# Fitting a helical minibinder to a bacterial SH3 domain-containing protein

How can a helix cover a surface that is both oily and charged? This site, on an SH3 domain-containing protein from Sphingobacterium, sets aromatic and aliphatic side chains among acids, bases and amides. A binder has to shelter the nonpolar groups from water without stranding a charge. All structures and outcomes here come from computation, so they are plausible forecasts that no experiment has checked.

The target sequence: MTLIDKYKTLLNAAEDLIIEDLQFMERNRVLIIRGVAPNAEAKNKLWDIYSQIDPNFISGEVLLDIDVLPAVKGCKARLFMEDPVLLVHKGPGVELPTIGKIKKGEIVTVVSRANVYWWLVRTDNIEGYCYAENIEQV

The starting binder, 84 residues long: SSLPERMASVKRESAEALALVEEAKRDDEFRERIMRRLEELMDRISELVIVADKPSSYPLMSVKTKLKISYIDLLEIAEAKANQ

The binder meets the target through helix 3. Its Y58, M61 and S62 lie against the target's W47, its T65 and I69 rest on the target's V30 and L63, and its D73 pairs with the target's R27. Each candidate is made from the best design so far, called the parent, and compared with it. Changes are always in the binder.

## Helix 3 beside the target's tryptophan

What happens if we change Y to I at position 58, early in helix 3? The change is predicted to be neutral, and the parent stays. Tyrosine covers the target's W47, D48 and F57 and hydrogen-bonds to D48, whereas isoleucine reaches only W47. The binder shifts, losing some contacts farther along the helix while its K54 and S62 gain hydrogen bonds to the target's S51 and K43. These gains may offset the missing ring.

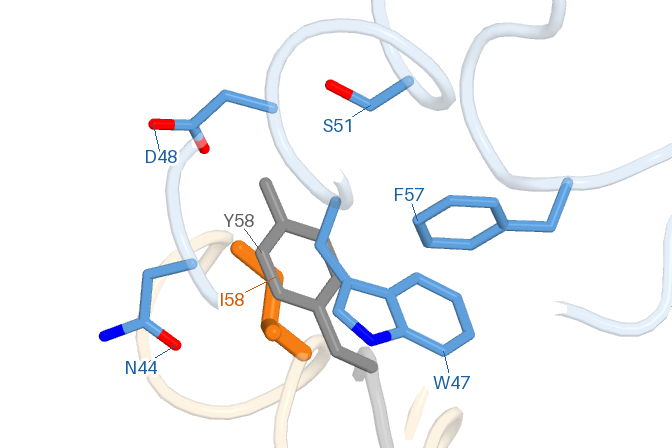
Y to I at position 58 near the target's W47, D48 and F57, with the old side chain gray, the new one orange and target residues blue. These views use one predicted model apiece and draw its polar contacts as dashes; the discussion ignores those that don't recur across predictions.

What about A to E at position 19, in helix 1, together with S to E at position 62, in helix 3? Predicted binding is much stronger, and this candidate becomes the parent. Position 19 makes no steady target contact as either residue. At 62, serine only rests against the target's W47, but glutamate also hydrogen-bonds to it and forms a salt bridge with the target's K43. A long acidic side chain can reach both the indole NH and the lysine's positive charge. As the binder resettles, its T65 meets the target's D65, and its K66 forms a salt bridge with that same aspartate. E62 is the likelier cause of the gain, though neither change is tested alone.

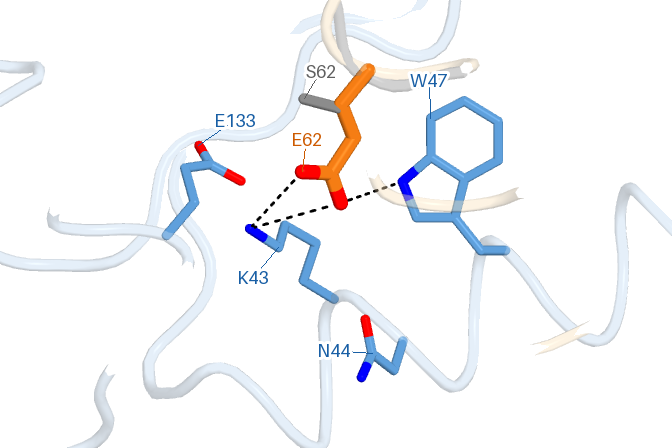
S to E at position 62 near the target's K43 and W47, with the old binder laid onto the new pose.

Suppose we change E to W at position 62 and T to Y at position 65, about a turn apart? The pair is predicted to be strongly deleterious. In the parent, E62 engages the target's K43 and W47, and T65 sits against its L63 and D65. The candidate has no reliable placement on the target, so its contacts cannot be read. Lost charge pairing and crowding by large rings are both possible causes.

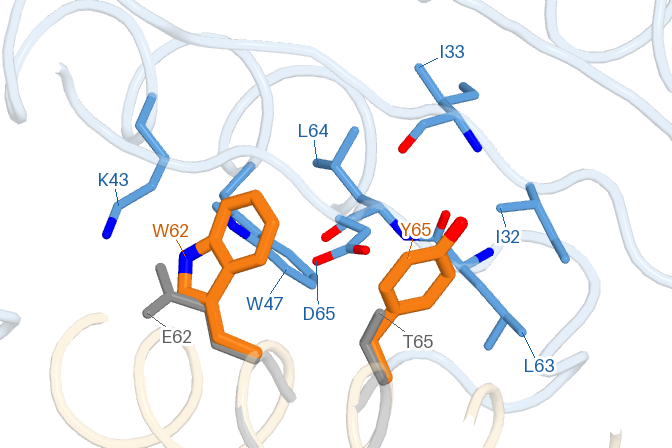
E to W at position 62 and T to Y at position 65, laid onto the parent's pose near the target's K43, W47, L63 and D65.

## The supporting helices and the contact face

Does R to K at position 12, in helix 1, make a difference? Predicted binding is much weaker. Neither residue holds a steady contact with the target, yet the binder moves. Its E62 loses the bonds to the target's K43 and W47 and comes near the target's D65, a like charge. Arginine may help hold the binder's shape in a way lysine cannot, but the contacts do not show why it moves.

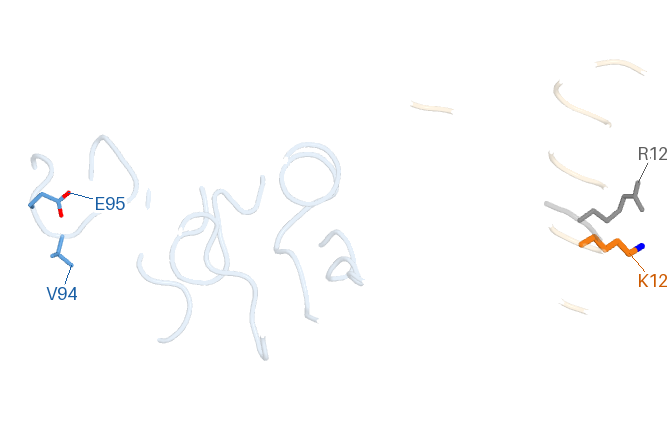
R to K at position 12, with the target's V94 and E95.

And R to E at position 12, with I to T at position 50 in helix 2? This combination is predicted to be highly deleterious. Neither position steadily touches the target, before or after. In the shifted complex, the binder's E62 loses its hydrogen bond to the target's W47 and approaches the target's D65, while the binder's K25 nears the target's R27. Both approaches put like charges together, though we cannot say which change brings them about.

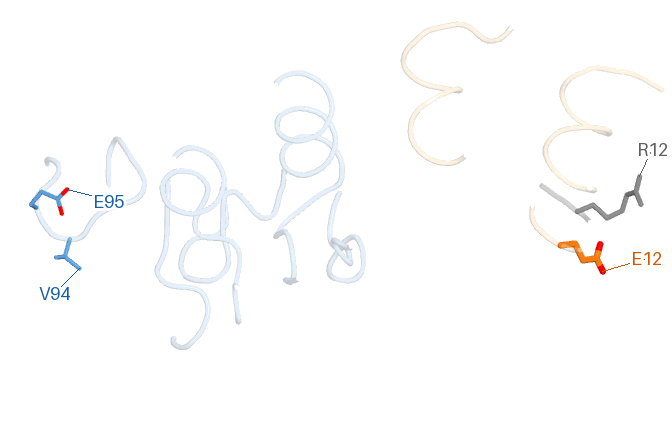
R to E at position 12, with the target's V94 and E95.

How does R to M at position 12 fare alongside E to S at position 62? Predicted binding is far weaker. Methionine, like arginine, has no steady target partner. Serine still touches the target's W47 but gives up glutamate's hydrogen bond and its salt bridge to K43. The binder shifts, and its K66 parts from the target's D65. Because replacing R12 can be costly by itself, this result does not isolate the value of E62.

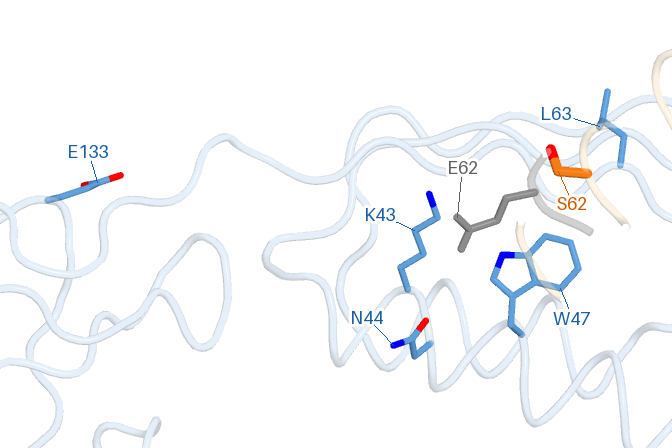
E to S at position 62, near the target's K43, W47 and L63.

What follows from S to V at position 57 and Y to W at position 58, neighbors in helix 3? Together they are predicted to be strongly deleterious. Valine settles against the target's F57, which serine only grazes. Tryptophan keeps tyrosine's nonpolar contacts and adds the target's N44, but loses the hydrogen bonds to its D48 and S51. Isoleucine does without such bonds at no overall cost in the starting design, so added bulk may matter here. Covering more surface does not guarantee a better fit.

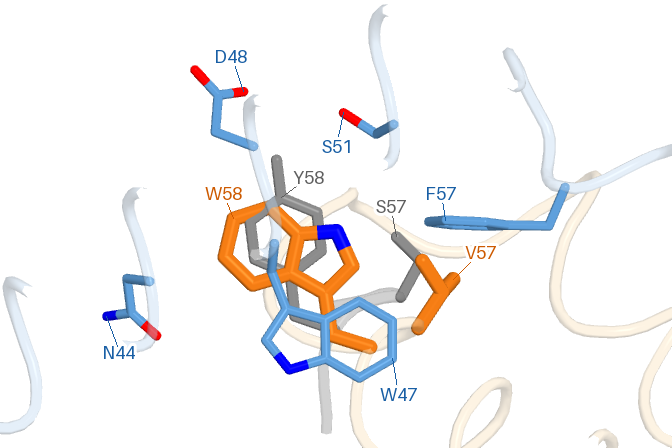
S to V at position 57 and Y to W at position 58, near the target's N44, W47, D48, S51 and F57.

## The far end of helix 3

What does E to R at position 76 do? Predicted binding is weaker. Glutamate forms a salt bridge with the target's R27, whereas arginine hydrogen-bonds to the target's N28 instead. The binder also shifts, breaking the bonds from its E62 to the target's W47 and from its K66 to the target's D65. A positive charge probably suits the neighborhood of R27 poorly.

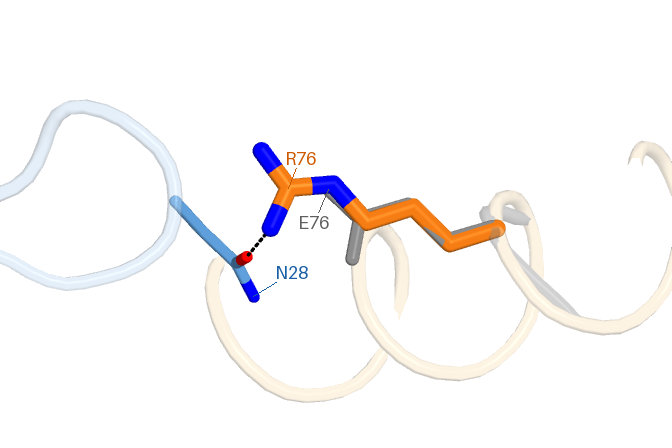
E to R at position 76 near the target's N28, with the old binder laid onto the new pose.

What if E to R at position 76 comes with D to A at position 73? This too is predicted to be deleterious. Both parent acids form salt bridges with the target's R27. Alanine has no steady contact, arginine now sits near R27 with the same charge, and the binder's I72 leaves the target's N28. The result fits a preference for acids here, although the separate cost of losing D73 is unknown.

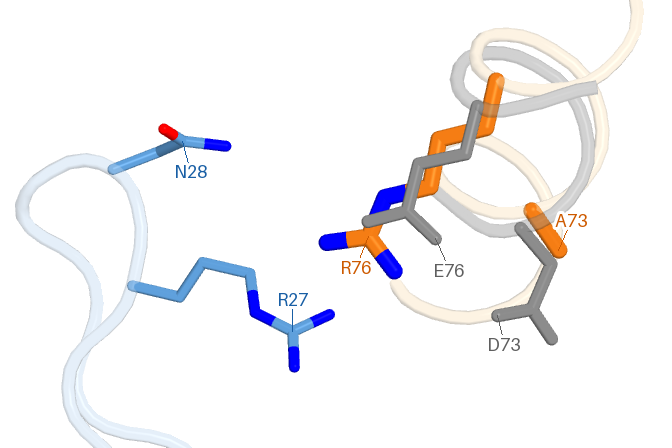
D to A at position 73 and E to R at position 76, near the target's R27 and N28.

## The margins of the interface

What do we expect from P to L at position 55, near the start of helix 3? The change is predicted to be beneficial, and the candidate becomes the parent. Neither residue makes steady contact with the target, so the contacts offer no explanation. Leucine has the backbone NH that proline lacks and generally favors helices, so it may steady the segment that carries the binder's Y58.

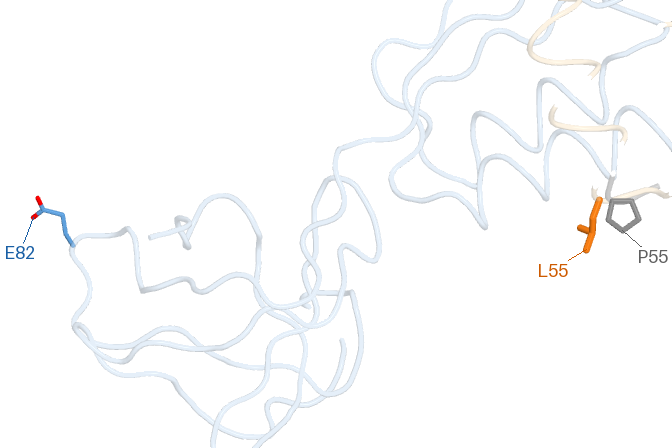
P to L at position 55, with the target's E82.

Now, what of S to M at position 1, the binder's tip, with K to Y at position 64 in helix 3? Predicted binding is about the same, and the parent stays. Position 1 has no steady target contact either way. Tyrosine reaches the target's L63, as lysine does not, and the binder's I69 picks up the target's I32. This extra packing brings no evident gain.

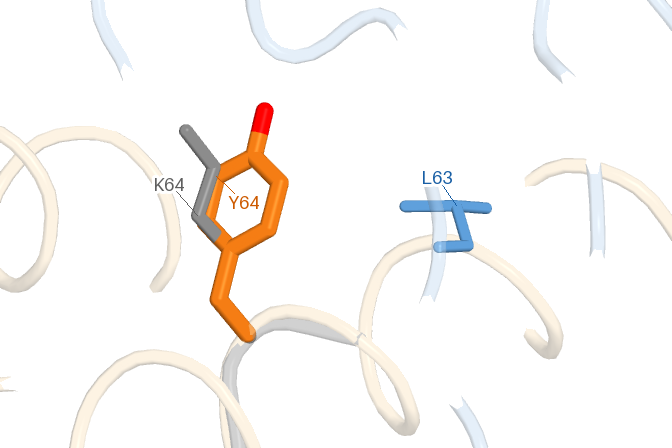
K to Y at position 64 near the target's L63, with the old binder laid onto the new pose.

Does S to T at position 46, in helix 2, matter? It is predicted to be neutral. Threonine keeps the hydroxyl and adds a methyl group, and neither residue has a lasting contact with the target.

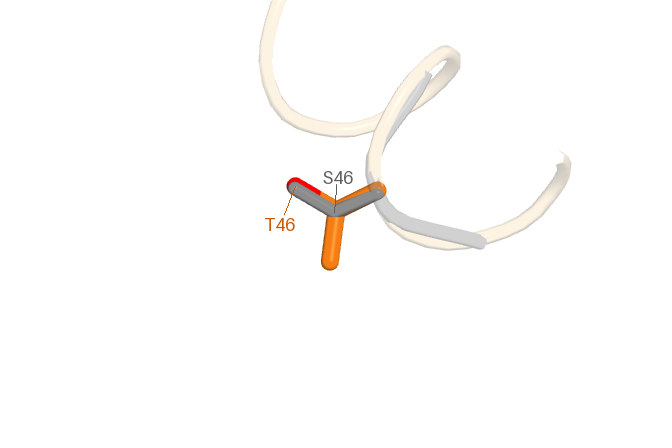
S to T at position 46, with no target residue close enough to draw.

How does K to Y at position 64 behave alone? Predicted binding is essentially unchanged. The ring again meets the target's L63, and the binder's I69 again meets the target's I32. The earlier neutral pair therefore seems not to hide a gain cancelled by the methionine.

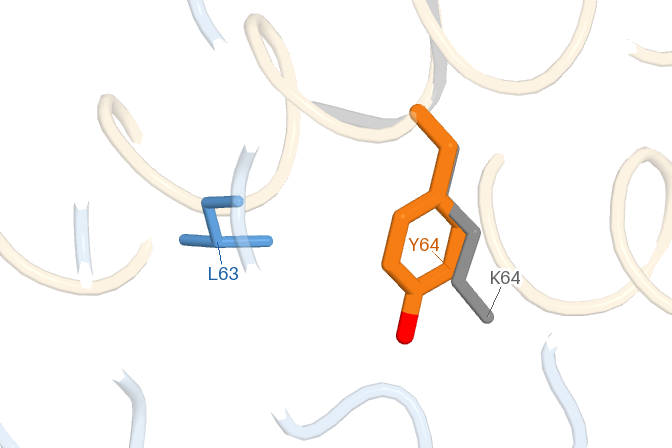
K to Y at position 64, beside the target's L63.

And D to E at position 43, in helix 2? The predicted effect is neutral. The side chain grows longer and keeps its charge, with no steady target partner in either form.

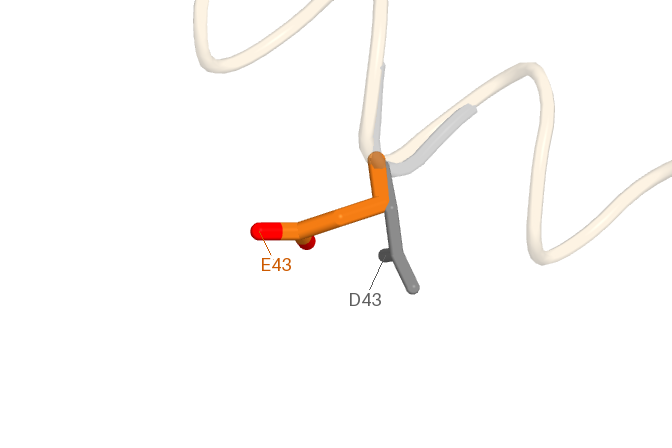
D to E at position 43, with no target residue near enough to be shown.

## The middle of helix 3

What comes of M to V at position 61? Predicted binding is much weaker. Both residues touch the target's W47 and F57, but the binder shifts. Its E62 loses the bonds to the target's K43 and W47 and draws near the negative charge of the target's D65. Long, flexible methionine may fit between the rings at a spacing that short, branched valine cannot maintain.

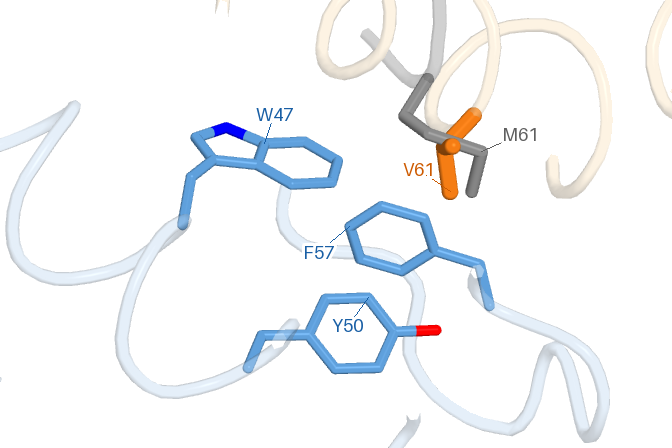
M to V at position 61, near the target's W47, Y50 and F57.

How about Y to W at position 58 with K to R at position 68? The pair is predicted to be deleterious. Tryptophan again adds the target's N44 and loses the hydrogen bond to its D48. Arginine keeps lysine's contact with the target's L63 and adds a hydrogen bond to the backbone of the target's G60. Elsewhere, the binder's K66 gains a salt bridge with the target's D67, while its I72 leaves the target's R27. Tryptophan is suspect, since both candidates carrying it lose ground, but it is never tested alone.

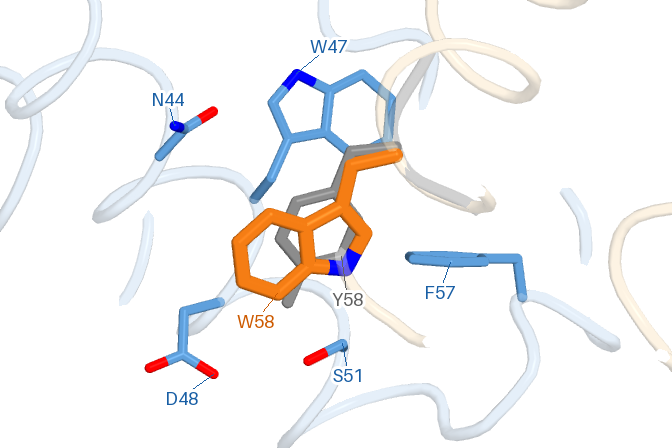
Y to W at position 58, near the target's N44, W47, D48, S51 and F57.

## The interface as a whole

The best design carries A to E at position 19, S to E at position 62 and P to L at position 55. Its modelled interface is confident, and its predicted binding is much stronger than that of the starting binder.

The final sequence: SSLPERMASVKRESAEALELVEEAKRDDEFRERIMRRLEELMDRISELVIVADKLSSYPLMEVKTKLKISYIDLLEIAEAKANQ

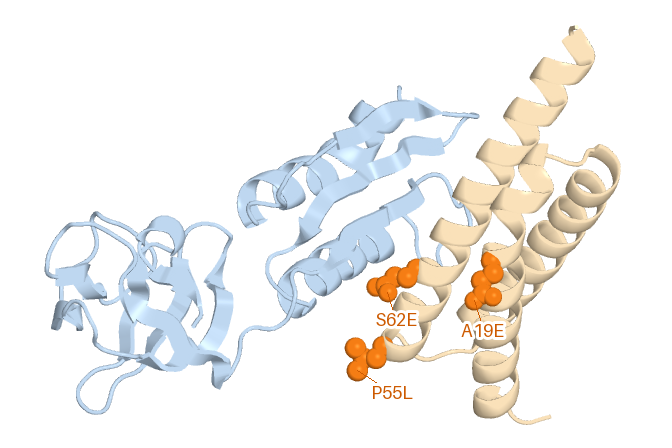
The final complex, with the target pale blue, the binder pale orange and the side chains that differ from the start as orange spheres.

So what does this target want? The predictions favor a helix with nonpolar side chains on the target's rings and complementary charges around them. Binder position 61 suits a long, flexible methionine against the target's W47 and F57. Tyrosine serves at 58, though isoleucine is tolerated in the starting design. Glutamate at 62 pairs with the target's K43 and W47, while the binder's T65, K68 and I69 cover the target's L63. The binder's K54 and K66 meet the target's D48 and D65, and acids at 73 and 76 meet its R27. Away from direct contact, the predictions favor arginine at 12 and leucine over proline at 55.

They disfavor valine at 61, arginine at 76 and, less certainly, tryptophan at 58 or large rings at 62 and 65 together. They also warn against changes, even distant ones, that move the binder's E62 from the target's K43 and W47 toward its D65.